Student: The target is a discoidin domain-containing protein from Pseudomonadota.

Target sequence: MIIDGDLMFSDKQDVSATGYSSNTVEIHPNLSPAGLDMAVQIVVRSASSEAATLTVELETSSDNTAWAKVAGVAKPSGEAVFSLSLNNVAGLRKYLRLRYVVSGAFNIMSMLVAGSGFSSAARVGNLPARGQE

Starting minibinder: GRRFYEFEGDNGKAEALLFTYFIFKFEFSESEIRRIFSKLRRSPSFSSFLKKIKKEGKVRYISSSEFKKFLQSVSGESEGLSNKELLLKILNQ

Tutor: All structures and effects on binding here are computed, not measured.

Student: The first trial combines R2→E, K25→I and Y61→W in the binder. How does it fare?

Tutor: It ranks far worse, with no reliable binding pose. In the starting design, loop residue R2 forms a salt bridge with target D4, helical K25 hydrogen-bonds to the backbone of target R45, and strand residue Y61 rests against target P76, E79 and F82. Any of the mutations could be responsible.

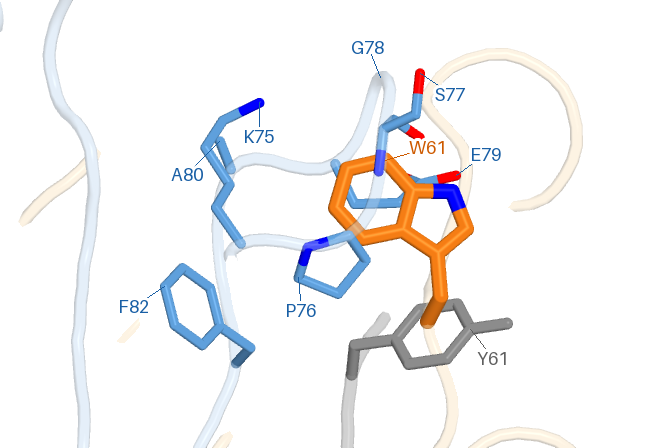
Y61→W near target P76, E79 and F82, with the old side chain gray, the new one orange and target residues blue. In every panel, a dashed line is a polar contact in that particular model; a bond that most other predictions lack is treated as absent in the text.

Student: What about E6→Y, in the binder's first strand?

Tutor: It is predicted to be strongly deleterious. E6 lies against target I2, and with tyrosine the complex becomes uncertain. That contact alone doesn't explain the drop.

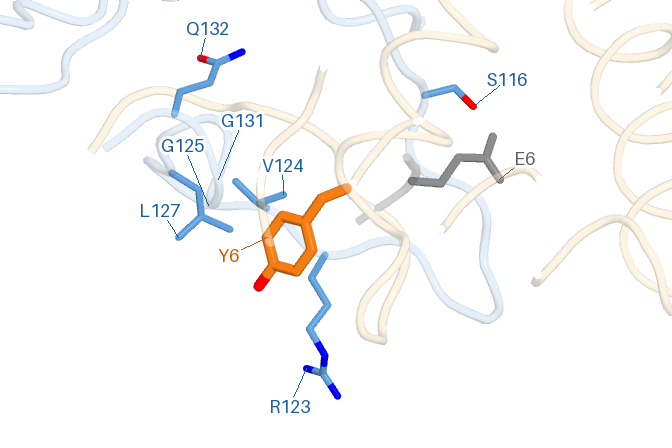
E6→Y with target S116, R123 and L127.

Student: And R2→D?

Tutor: The prediction is severely damaging, leaving no dependable pose. Arginine pairs with target D4 and touches target D6. Aspartate would put a negative charge beside both acids, so repulsion is a plausible cause.

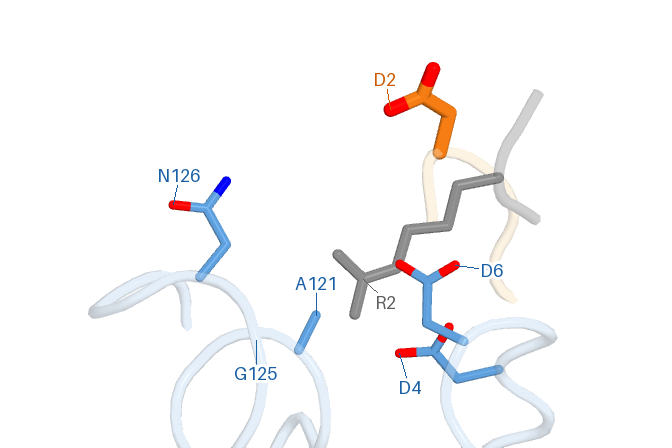
R2→D near target D4 and D6.

Student: What happens with R2→I, E6→Q and F7→I together?

Tutor: They rank much worse, and the placement is unresolved. Isoleucine cannot keep the salt bridge to target D4. The other mutations alter the strand where E6 meets target I2, and F7 pairs with the backbone of target M1 and covers target I3. Their effects can't be separated.

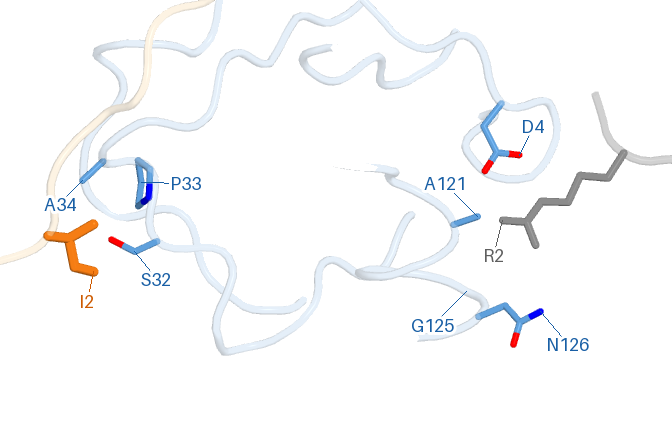
R2→I with target D4, A121 and N126.

Student: How does F24→H do, in the first helix?

Tutor: It is predicted to be highly deleterious. F24 sits among target M8, V43, M109 and M111, while the variant has no convincing pose. Histidine is smaller and more polar, probably a poor match for this greasy patch.

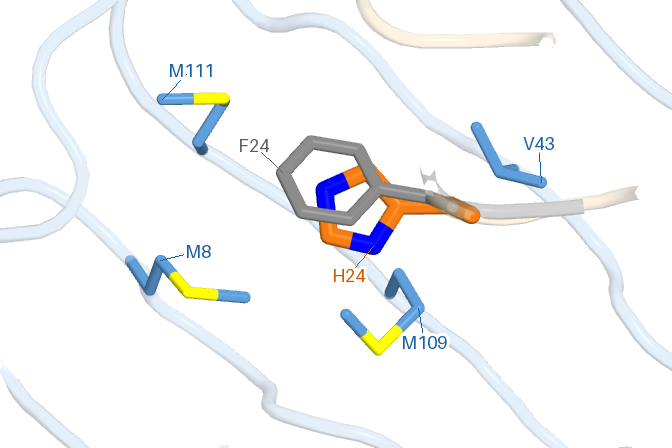
F24→H among target M8, V43, M109 and M111.

Student: What about E6→R, A16→V and K25→R?

Tutor: That combination ranks far worse, without a clear binding mode. The original residues touch target I2, M1 and R45, respectively. The trial reverses a charge, adds bulk and enlarges a basic side chain all at once, so no single cause emerges.

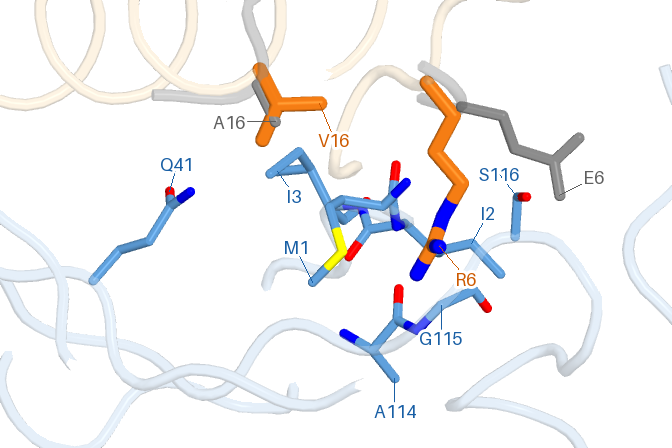
E6→R and A16→V near target M1, I2 and I3.

Student: And L17→F, E56→A and Y61→I?

Tutor: Together they are predicted to be very damaging, and no trustworthy pose remains. Helical L17 fits against target Q41, V81 and F82, and Y61 also touches F82, whereas loop residue E56 has no steady partner. Reshaping both sides of that packing may be the trouble.

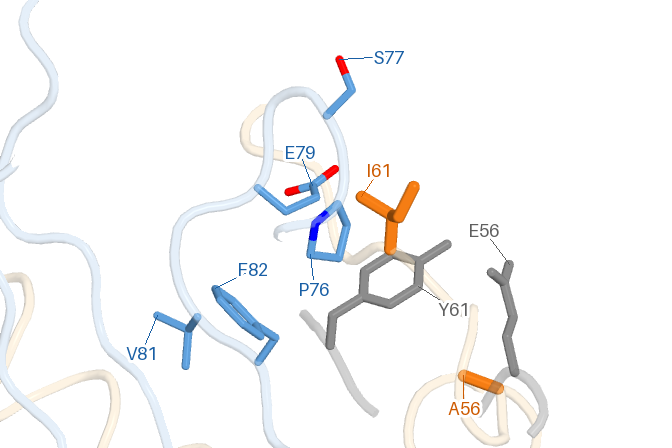
Y61→I and E56→A with target P76, E79, V81 and F82.

Student: What does A16→G do?

Tutor: It ranks much worse, with the binder's position left in doubt. Alanine's methyl group touches target M1. Glycine removes it and may also loosen the helix.

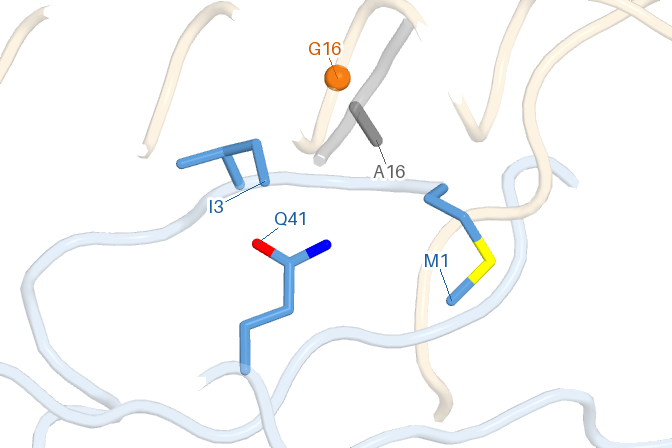
A16→G near target M1, I3 and Q41.

Student: And a larger residue there, A16→I?

Tutor: That is also predicted to be strongly deleterious, with no settled pose. A branched side chain may crowd target M1, which would fit the earlier valine combination too. Alanine seems to balance small size with helix stability.

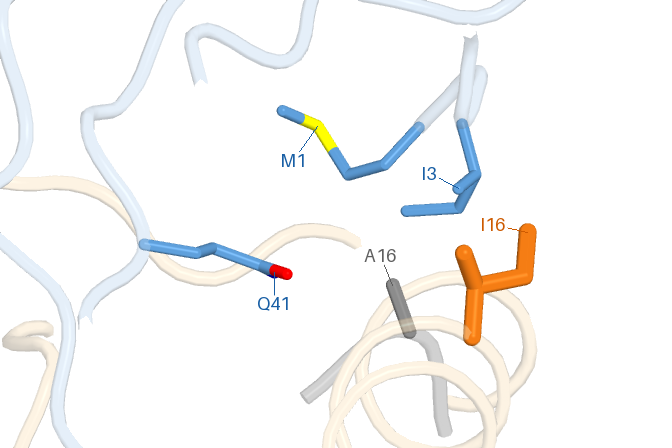
A16→I near target M1, I3 and Q41.

Student: What about R3→E, in the opening loop?

Tutor: It ranks far worse and has no credible pose. R3 only grazes target I3, D4 and G5, so its contacts explain little. Added negative charge near target D4 might matter, or the starting interface may simply be fragile.

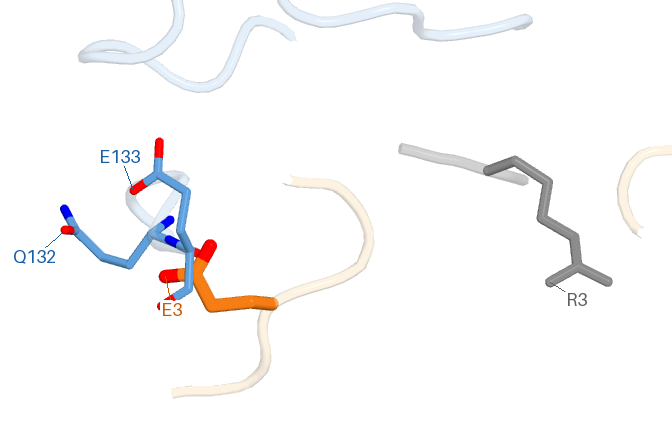
R3→E with target Q132 and E133.

Student: How about L17→E?

Tutor: A severely damaging effect is predicted, and the arrangement becomes uncertain. Leucine covers target V81 and F82 beside Q41. Burying a carboxylate there would probably cost it water without supplying a countercharge.

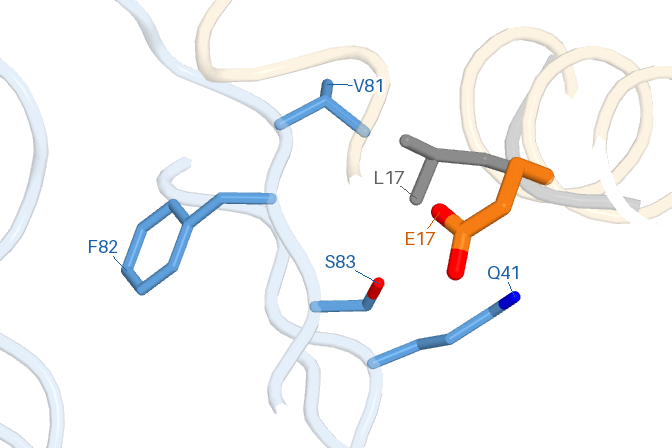
L17→E beside target Q41, V81 and F82.

Student: And Y61→R?

Tutor: It ranks much worse, again without a reliable pose. Arginine could in principle pair with target E79, but it gives up the ring lying against target P76 and F82. Since the tryptophan and isoleucine combinations also rank poorly, tyrosine's particular shape may matter.

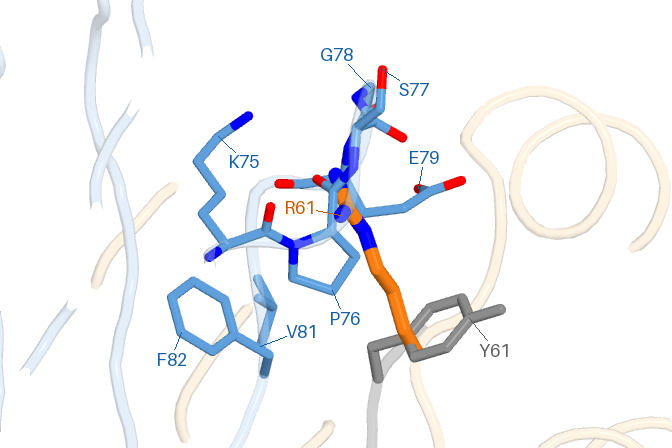
Y61→R near target P76, E79 and F82.

Student: What does K25→Y do?

Tutor: It is predicted to be strongly beneficial and becomes the best design so far. Lysine offers a hydrogen bond to the backbone of target R45, whereas tyrosine spreads across target V43, V44, R45 and A80. The broad ring probably covers this largely nonpolar surface better, and it removes a positive charge beside the target arginine. The earlier isoleucine and arginine, both tried in combinations, have no such ring.

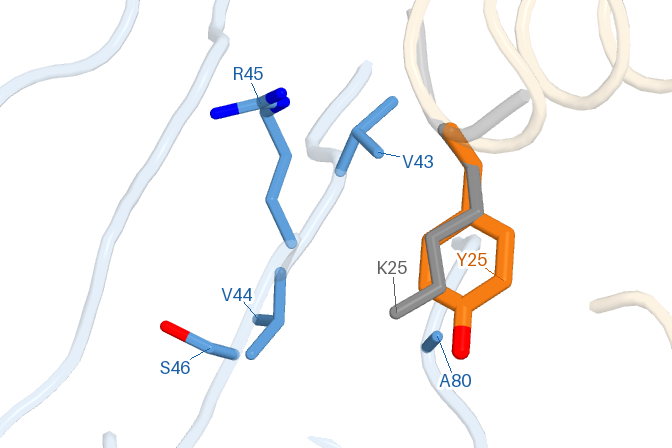
K25→Y beside target V43, V44, R45 and A80.

Student: Keeping Y25, what about E6→Y, L17→M and K58→Q?

Tutor: The set ranks better, and all three carry forward. Y6 keeps the contact with target I2. M17 retains target V81 and F82 but not Q41. Loop residue Q58 preserves the backbone hydrogen bond to target S85 and now also nestles against it. Elsewhere, binder I62 gains packing on target V81, and binder E27 loses its salt bridge to target K12.

No one mutation can take the credit. Notice that E6→Y is deleterious alone in the starting design, so its effect seems to depend on context. Perhaps Y25 steadies the interface enough to accommodate it.

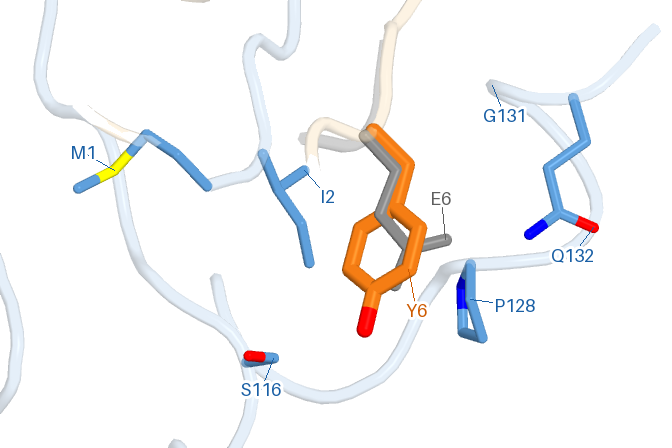
E6→Y near target M1, I2 and S116.

Student: What comes of adding K13→L, in the first helix?

Tutor: It is predicted to be advantageous, giving a new best design so far. Lysine touches target M1 and forms a salt bridge with target D37. Leucine gives up D37, keeps M1 and reaches target A39. Meanwhile, binder M17 picks up target Q41, and binder A16 loses target M1. Nonpolar packing here appears to be worth more than the ion pair.

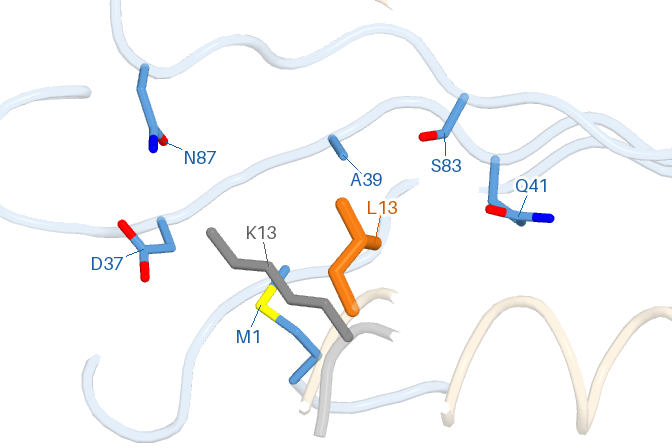
K13→L near target M1, D37 and A39.

Student: And V59→T, in the second strand?

Tutor: It is predicted to be neutral, so V59 stays. Threonine has a similar branched shape and keeps the contact with target V73. Binder F24 also picks up a contact with target M8, with no evident benefit.

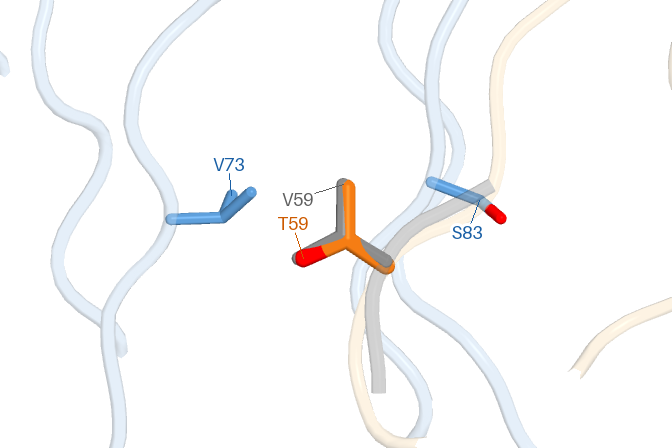
V59→T near target V73 and S83.

Student: What about V59→F?

Tutor: The prediction is that it is tolerated, ranking about level with the best design so far, and it isn't kept. Like valine, phenylalanine touches target V73, and its extra bulk finds no new partner. This position seems permissive about both size and mild polarity.

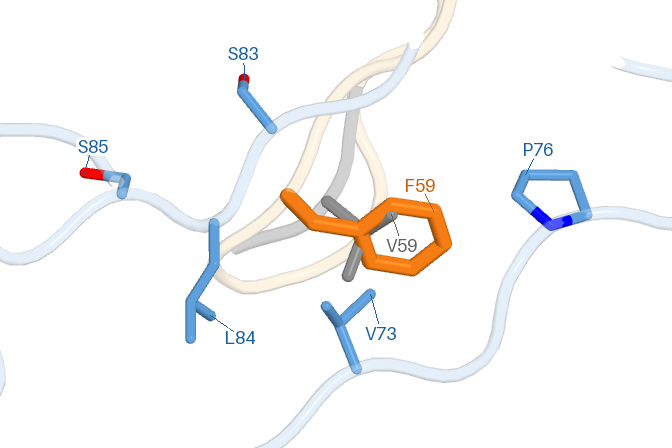
V59→F near target V73, P76 and S85.

Student: Which design is best overall?

Tutor: The one carrying E6→Y, K13→L, L17→M, K25→Y and K58→Q. It ranks far better than the start, and its predicted interface is confident.

Final sequence: GRRFYYFEGDNGLAEAMLFTYFIFYFEFSESEIRRIFSKLRRSPSFSSFLKKIKKEGQVRYISSSEFKKFLQSVSGESEGLSNKELLLKILNQ

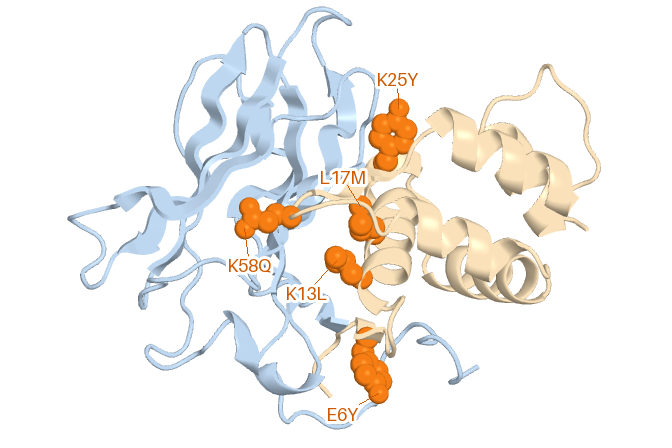
The final complex, with the target pale blue, the binder pale orange and side chains that differ from the start as orange spheres.

Student: So what does this target want from a binder?

Tutor: The predictions favor backbone pairing at two target edges, with a helix covering the surface between them. Binder Y5 and F7 pair with target I3 and M1, while binder Q58, R60 and I62 pair with target S85, S83 and V81.

Along the helix, they favor mostly nonpolar side chains: leucine at 13 against target M1 and A39, a small alanine at 16, and methionine or leucine at 17 over target V81 and F82. Phenylalanine at 24 suits target M109 and M111, and tyrosine at 25, the largest single gain, covers target V43, R45 and A80. In the second strand, tyrosine at 61 suits target P76 and F82, while position 59 accepts valine, threonine or phenylalanine.

Polar contacts complete the modelled interface. Binder R2 pairs with target D4 and D6, binder E27 pairs with target R45, and binder T20 hydrogen-bonds to target Q41, though only R2 is tested by mutation.

The predictions argue against acids at binder positions 2, 3 and 17, glycine or branched bulk at 16, histidine at 24 and arginine at 61. Those warnings all come from the starting design, and as position 6 shows, they may soften once the rest of the interface changes.